The patch this nanobody covers is mostly helix, with a short strand and a little loop at its edges. Many of its side chains are acidic, and a few hydrophobic ones sit among them. It belongs to a type II toxin-antitoxin system HicB family antitoxin from Gammaproteobacteria, and the sequence may represent just one domain.

Target: MDIQFPAVFEPQEPSGFFVRFVDIPEAITQGEDRIECEYNGAEVLSLILEEYFETEREIPRPSANVKNAHYIAPDAEIQAALLNRWAKNNLPSNGHVVIAPPPTTKECFTKAGQAMATG

Starting nanobody: EVQLVESGGGLVRAGGSLRLSCAASLRTAWFKYGSLGWFRQDPGKEREFVAAIRGSNDSTSYPDSVKGRFTISKDNARNAVYLQMNNLKPEDTAVYYCAVGKVFSDDAERYDYWGQGTQVTVSS

Structure prediction before any mutation:
């Protein structure tokens, strides 16, 4: 399951891109190309979200359909914490959340909500 | 909350060595994802980049003026950052500052938290 936040890559001098997150203004970094920007973006996003957890700040939902944005996921541990935080706080799901596709037909869920592999 | 305290400065003769330490009151995320660095400053001048280490993969960066002589390292278990300074020169005389930021960079403006500084004096 991937929770992704929109980032904008802005050209900078003398080369490369400034990376900023639309919903999380403190999450800024840079990179020389798209791959580096995505890698560095995931790092800074994870850092700042962890900081928000530590200081008990409100965590905004990702903005949906941001034009020309690159949607970047934080570390899996951070994503799990976000799901728990949002489920616990019963926050509205009006942001952009990218959920992994459902498992194939050979994987089933029980009515207890556990994923069950059937072979 | 975040506190950085430098130590290990002092007077040393040219050609000598010093090891600076920075005791950091940081949460694990900053050592894992942040940039940890050293800067130096003479009175009335701008802070000069000395070294940085990327928390996520321990990549390092140095300006040409110290490359090969200075080594930055960190110890996550002790919440500490170090600067090993070898073959010291009189022009290395400055107040040395430990810093932490979100961006792996040689630009002081990219660093969010700073220590109080420790004086290093290199005599001829």

All structures and outcomes here are computed, with no experiment behind them. Residues are numbered sequentially along each chain, without an antibody numbering scheme. Each variant is built on and compared with the reference, the best design so far, beginning with the starting nanobody.

## Variant 1: Y33A

The binder's Tyr33, in CDR1, lies against target Ser46, Leu47 and Asp75, and hydrogen-bonds to that aspartate. With Y33A, the prediction comes out worse than the reference. The variant has no reliable docked position, probably because alanine can neither cover the leucine nor reach the aspartate.

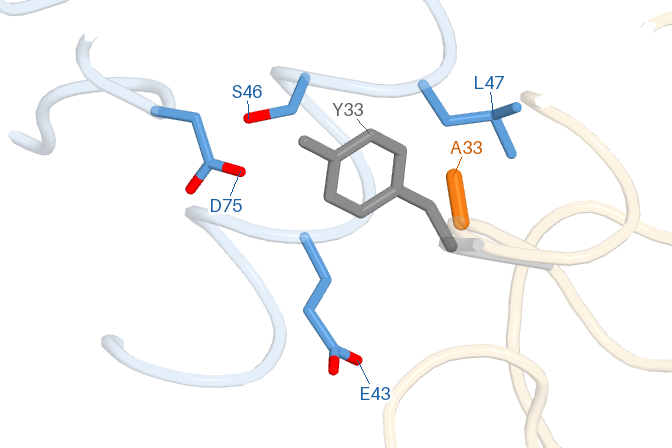
Y33A overlaid on the reference pose near target Ser46, Leu47 and Asp75, with the old side chain gray, the new one orange and target residues blue. Only one of the repeated predictions is pictured each time, with dashes for its possible hydrogen bonds; the text follows the consensus of the predictions, so the two can differ.

## Variant 2: A29I

Also in CDR1, Ala29 nestles against the target's Leu47 and Glu50. Under A29I, the interface is predicted to become much weaker. No convincing complex forms, which suggests there is too little room for a branched side chain this close to the helix.

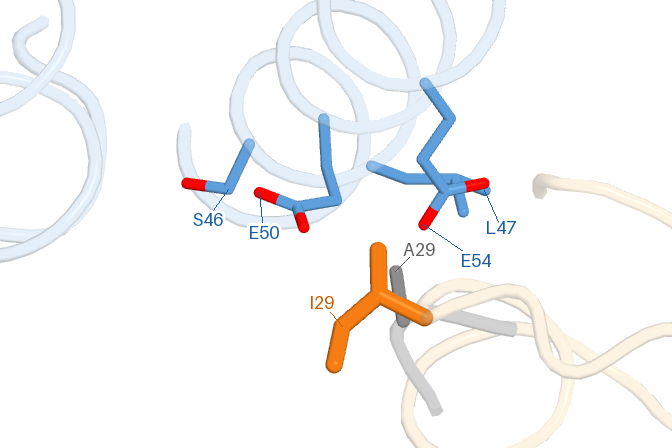
A29I overlaid on the reference pose beside target Leu47, Glu50 and Glu54.

## Variant 3: R54K

Arg54 in CDR2 makes a hydrogen bond to target Asn40 and a salt bridge to Glu43. Swapping in R54K is expected to leave a far weaker binder, and its placement becomes uncertain. Lysine keeps the charge, so arginine's longer reach and its flat guanidinium group, which can donate several hydrogen bonds, probably matter here.

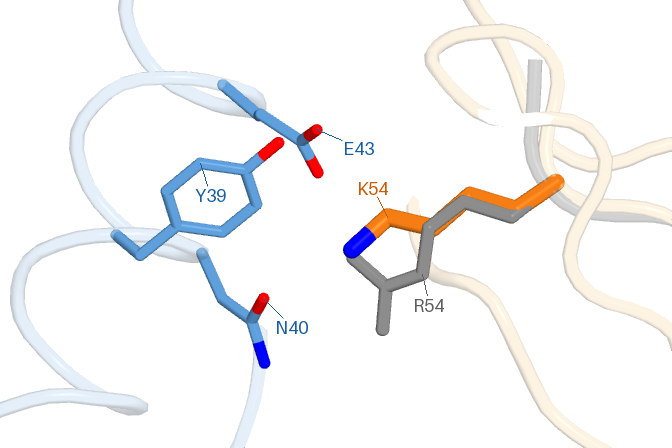
R54K overlaid on the reference pose near target Tyr39, Asn40 and Glu43.

## Variant 4: R27L, Y33P, V103S

In CDR1, Arg27 forms a salt bridge with target Glu54, and Tyr33 spans Ser46, Leu47 and Asp75. Val103 in CDR3 rests on target Gln30. As a result of these mutations, a great deal of predicted affinity is lost. There is no trustworthy pose to inspect. Proline could distort CDR1 as well as remove the tyrosine's contacts, but the three effects cannot be separated.

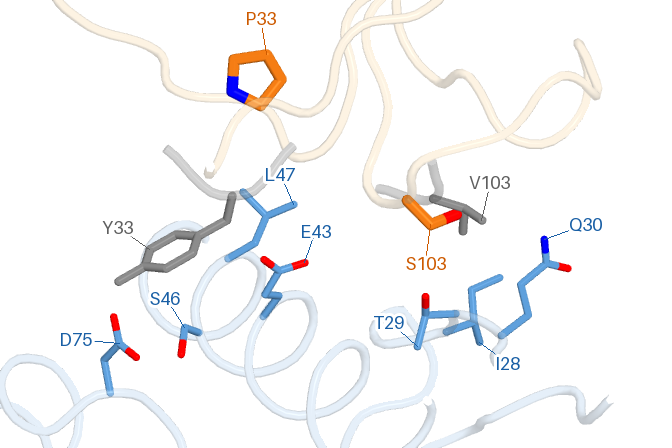
Y33P and V103S overlaid on the reference pose, with target Gln30, Leu47 and Asp75.

## Variant 5: W30Y, K32R, K102A

The binder's Trp30 covers target Leu47 and hydrogen-bonds to Glu51, while Lys32 pairs with Glu77. Lys102 in CDR3 lies across target Val44, Leu47 and Ile48. Together, the mutations make predicted binding weaker, and the docking is unresolved. Shrinking two side chains on the hydrophobic patch is a plausible cause, though none of the three changes is tested alone.

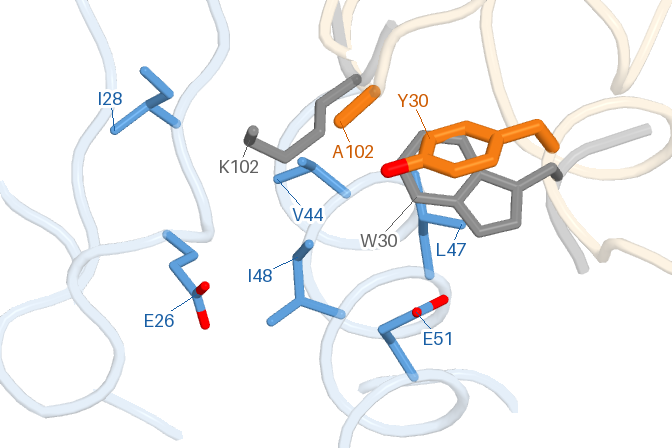
K102A and W30Y overlaid on the reference pose near target Val44, Leu47, Ile48 and Glu51.

## Variant 6: S56I, N57Y, V103I

In CDR2, Ser56 hydrogen-bonds to target Glu43 and Asn57 grazes Tyr39. Val103 touches the target's Gln30. The computed verdict on this trio is a probable impairment. The nanobody finds no dependable position. Isoleucine cannot replace the serine's hydrogen bond, and all three side chains grow, so lost bonding or crowding could be responsible.

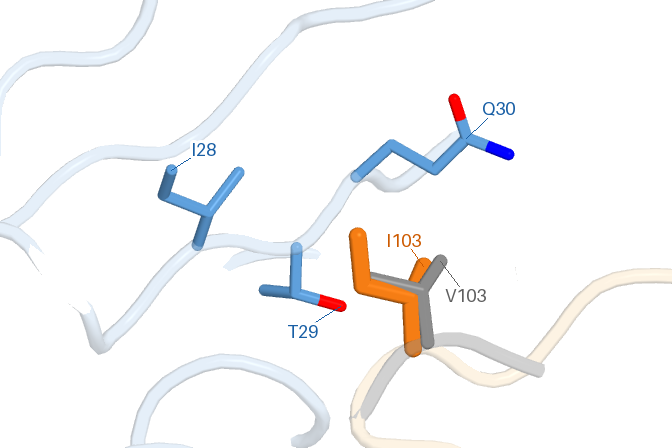
V103I beside target Ile28, Thr29 and Gln30.

## Variant 7: G34L, R54Y, K102Q

Gly34 in CDR1 only brushes target Leu47. Arg54 holds the target's Asn40 and Glu43, and Lys102 covers Val44, Leu47 and Ile48. Against the reference, this combination is predicted to be far worse. It yields no credible complex, perhaps because it removes two positive charges facing an acidic surface while adding bulk at a glycine.

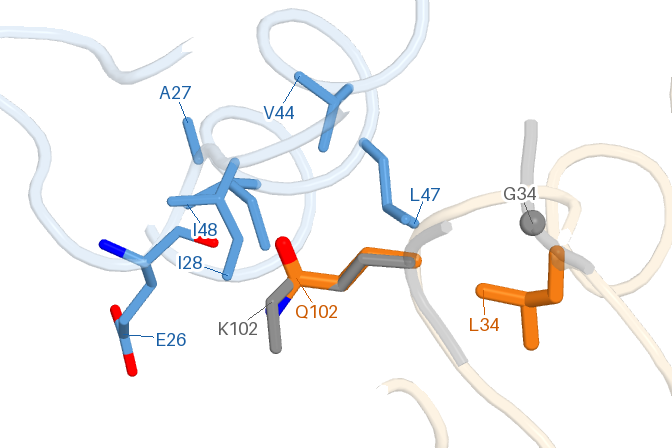
K102Q and G34L overlaid on the reference pose near target Val44, Leu47 and Ile48.

## Variant 8: F104L

Phe104 sits in CDR3 and makes no consistent contact with the target. Under F104L, the modelled interface becomes much weaker, with no well-defined pose. Contacts do not explain this. The ring may support the shape of CDR3 from within the nanobody.

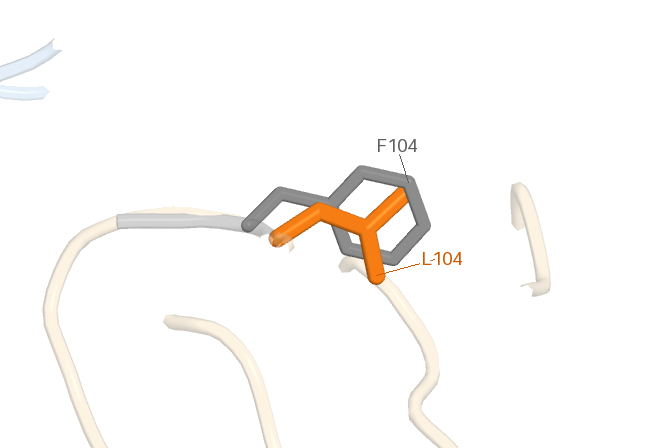
F104L overlaid on the reference pose, with no target residue close enough to draw.

## Variant 9: N57M

The binder's Asn57 makes only glancing contact with target Tyr39. Swapping in N57M is predicted to leave about as good a binder as before. Methionine does settle against the tyrosine ring, but that extra contact apparently adds little, and the mutation is not kept.

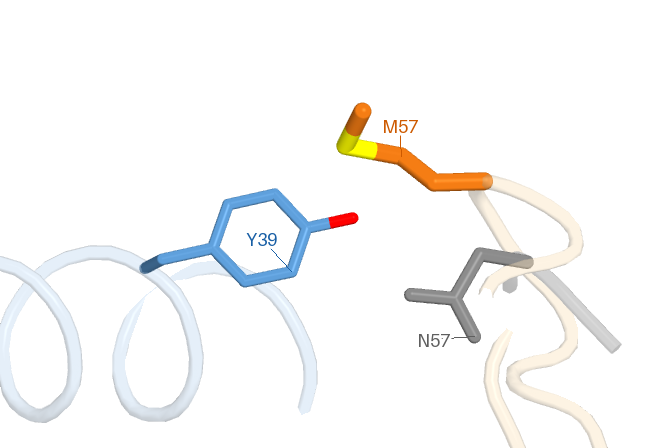
N57M next to target Tyr39.

## Variant 10: Y33M, R54W, S56Y

Tyr33 hydrogen-bonds to target Asp75, while Arg54 and Ser56 both engage Glu43. With these mutations, predicted affinity falls sharply and the binding position is left in doubt. The likely trouble is that several well-placed partners for the target's carboxylates disappear at once, while two large rings have to fit into CDR2.

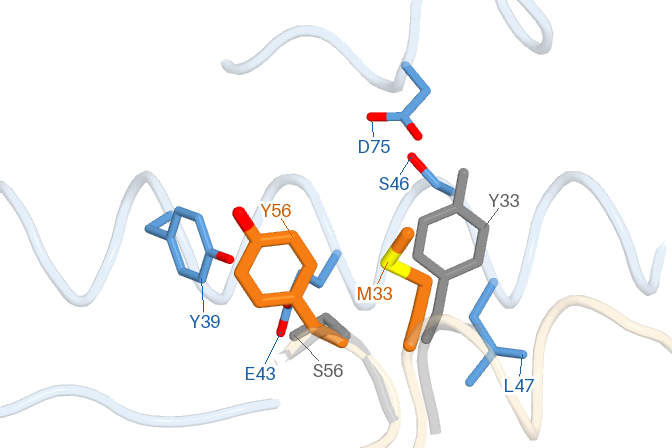
Y33M and S56Y overlaid on the reference pose, with target Glu43, Leu47 and Asp75.

## Variant 11: G34L

Here Gly34, at the fringe of target Leu47, changes alone. G34L makes computed binding much weaker, and no stable placement emerges. The position may lack space for a leucine, or the loop may need a backbone shape that glycine allows. This mutation alone could account for the large loss in variant 7.

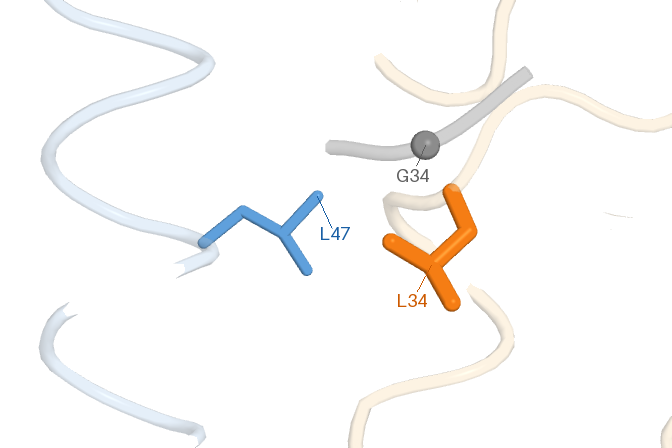
G34L overlaid on the reference pose beside target Leu47.

## Variant 12: R27W, G34Q, R54Y

Arg27 pairs with target Glu54, Gly34 skims Leu47, and Arg54 bonds to Asn40 and Glu43. For this set, the prediction is a probable major impairment. No clear pose remains. Positions 34 and 54 have each proved sensitive alone, so either could be responsible, and little can be concluded about position 27.

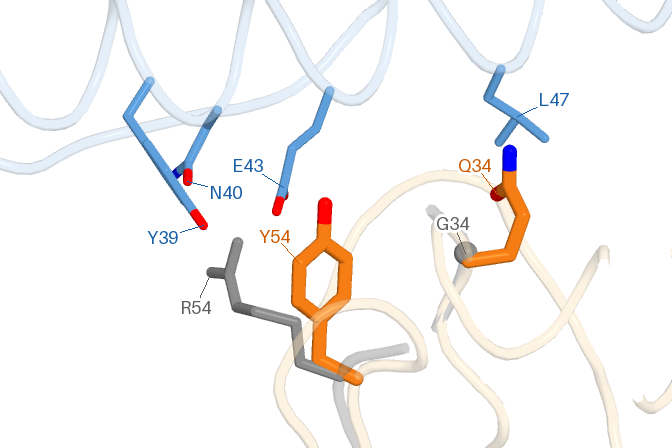
R54Y and G34Q overlaid on the reference pose near target Asn40, Glu43 and Leu47.

## Variant 13: S61Y

Ser61 in CDR2 has no lasting contact with the target. With S61Y, the prediction comes out better than the reference. The tyrosine lies against target Phe109 and hydrogen-bonds to Lys111, near the target's C-terminus. Its ring and hydroxyl seem to reach a surface that serine cannot. This variant becomes the reference.

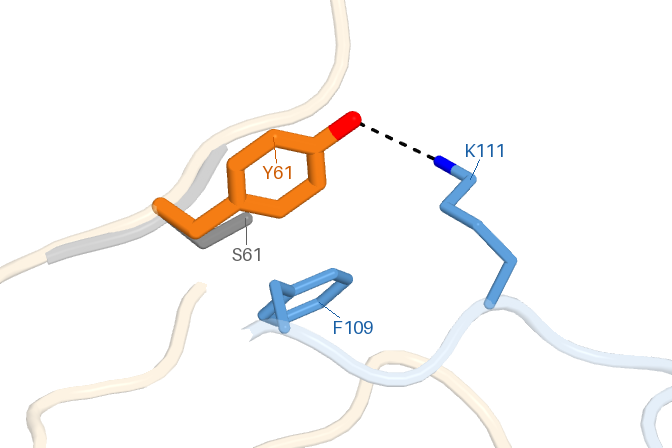
S61Y with target Phe109 and Lys111, the old binder overlaid on the new pose.

## Variant 14: R27Q, K32R, Y33R

In the current reference, Arg27 forms a salt bridge with target Glu51 and leans on Glu54. Lys32 pairs with Glu77, and Tyr33 contacts Ser46, Leu47 and Asp75. Under these mutations, the interface is predicted to become stronger.

Gln27 gives up the salt bridge and rests on target Thr55. Arg32 pairs with both Glu50 and Glu77. Arg33 still covers Ser46 and Leu47, reaches Ile78, and forms salt bridges with Glu50, Asp75 and Glu77. Elsewhere, the binder's Ala29 trades Leu47 for Glu51, and Asn57 loses a hydrogen bond to Tyr39. The two arginines look well matched to the acidic cluster, although no single mutation can claim the gain. All three carry forward.

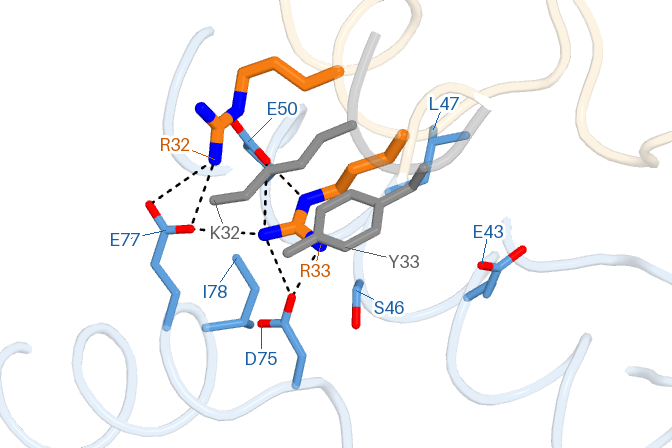
Y33R and K32R among target Leu47, Glu50, Asp75, Glu77 and Ile78.

## Variant 15: D107W

Asp107 in CDR3 touches target Ala112. Swapping in D107W is expected to give a stronger binder, yet the tryptophan has no persistent target contact.

The changes appear elsewhere. The binder's Arg54 picks up a hydrogen bond to Asn40, Lys102 bonds to the backbone of Glu26, and Val103 meets Thr29, while Asp106 loses a salt bridge to Lys111. The benefit may come from resettling CDR3 or from removing a negative charge near an acidic target. D107W joins the reference.

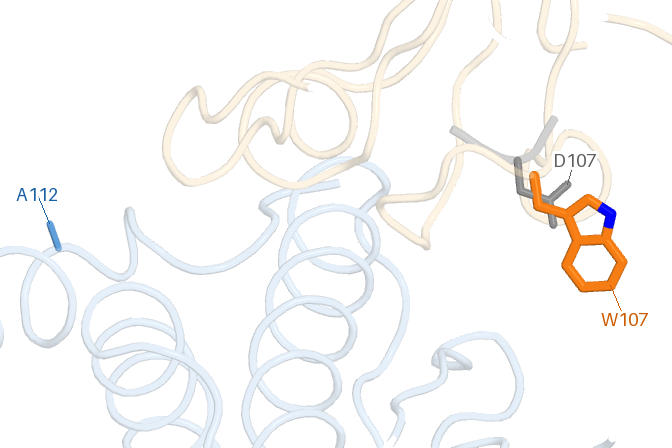
D107W near target Ala112.

## Variant 16: A29S, V103N, W107N

Ala29 now sits against target Glu50 and Glu51, with its backbone bonded to Glu54. Val103 rests on target Thr29 and Gln30, and Trp107 has no regular partner. As a result of these mutations, predicted affinity is gained.

Ser29 keeps the alanine's contacts and adds a hydrogen bond to Glu54, apparently fitting where isoleucine did not. Asn103 hydrogen-bonds to Thr29, Glu43 and the backbone of Asn40, while Asn107 stays clear of the target. The pose shifts, costing the binder its hydrogen bonds from Arg54 to Asn40, Lys102 to Glu26 and Arg110 to Gln30. The new polar contacts plausibly outweigh those losses, but the credit is shared. All three mutations are kept.

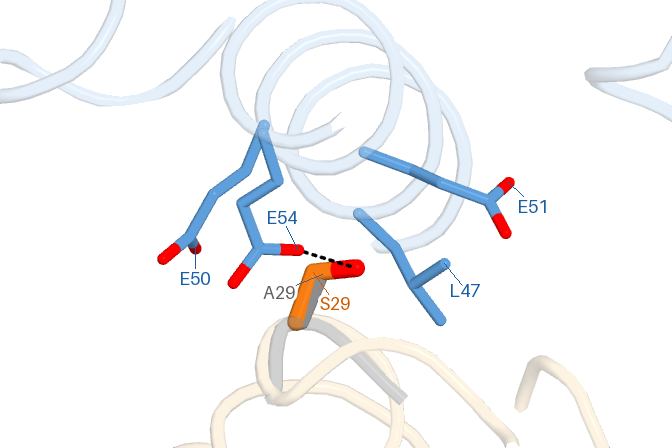
A29S beside target Glu50, Glu51 and Glu54.

## Variant 17: R33Q, G34F, K102W

Arg33 ties together target Glu50, Asp75 and Glu77, Gly34 lightly touches Leu47, and Lys102 rests on Val44. These mutations make predicted binding much weaker, leaving no reliable docking. Glutamine cannot form the salt bridges, and two bulky rings may crowd the interface, so several causes are possible. The reference stands.

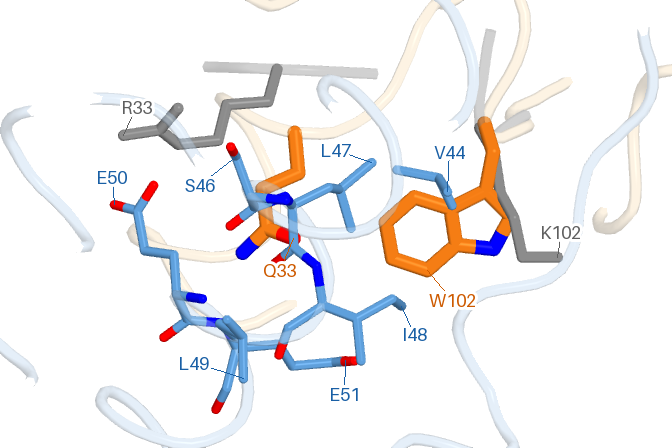
R33Q and K102W overlaid on the reference pose near target Val44, Leu47 and Glu50.

## What this target wants

Variant 16 is the best design overall, with a confidently modelled interface and a far better prediction than the start. It carries R27Q, A29S, K32R, Y33R, S61Y, V103N and D107N.

Final nanobody: EVQLVESGGGLVRAGGSLRLSCAASLQTSWFRRGSLGWFRQDPGKEREFVAAIRGSNDSTYYPDSVKGRFTISKDNARNAVYLQMNNLKPEDTAVYYCAVGKNFSDNAERYDYWGQGTQVTVSS

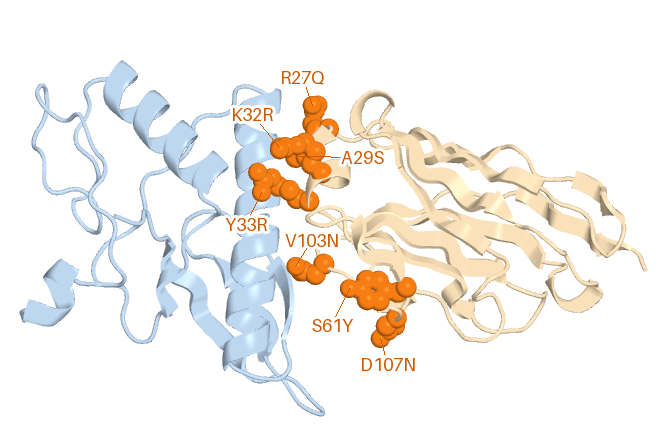
The final complex, with the target pale blue, the binder pale orange and the side chains that differ from the start as orange spheres.

The predictions favor a binder that meets the target's acids with positive charges and hydrogen bond donors. In CDR1, that means arginines at 32 and 33 for the target's Glu50, Asp75 and Glu77, a small residue such as serine at 29 beside Glu54, and Trp30 covering Leu47 while bonding to Glu51. Position 27 can do without its charge in this setting.

Around target Glu43, the favored binder residues are Arg54, Ser56 and Asn103, with Lys102 lying on nearby Val44. Tyrosine at 61 helps when introduced, although it is not among the final design's main contacts. Position 107 appears to act indirectly and does not seem to need a ring.

The predictions argue against bulk at binder positions 29 and 34, trimming 33 to alanine, and replacing Arg54 even with lysine. They also favor keeping Phe104, which, like Gly34, seems to matter far more than its target contacts suggest.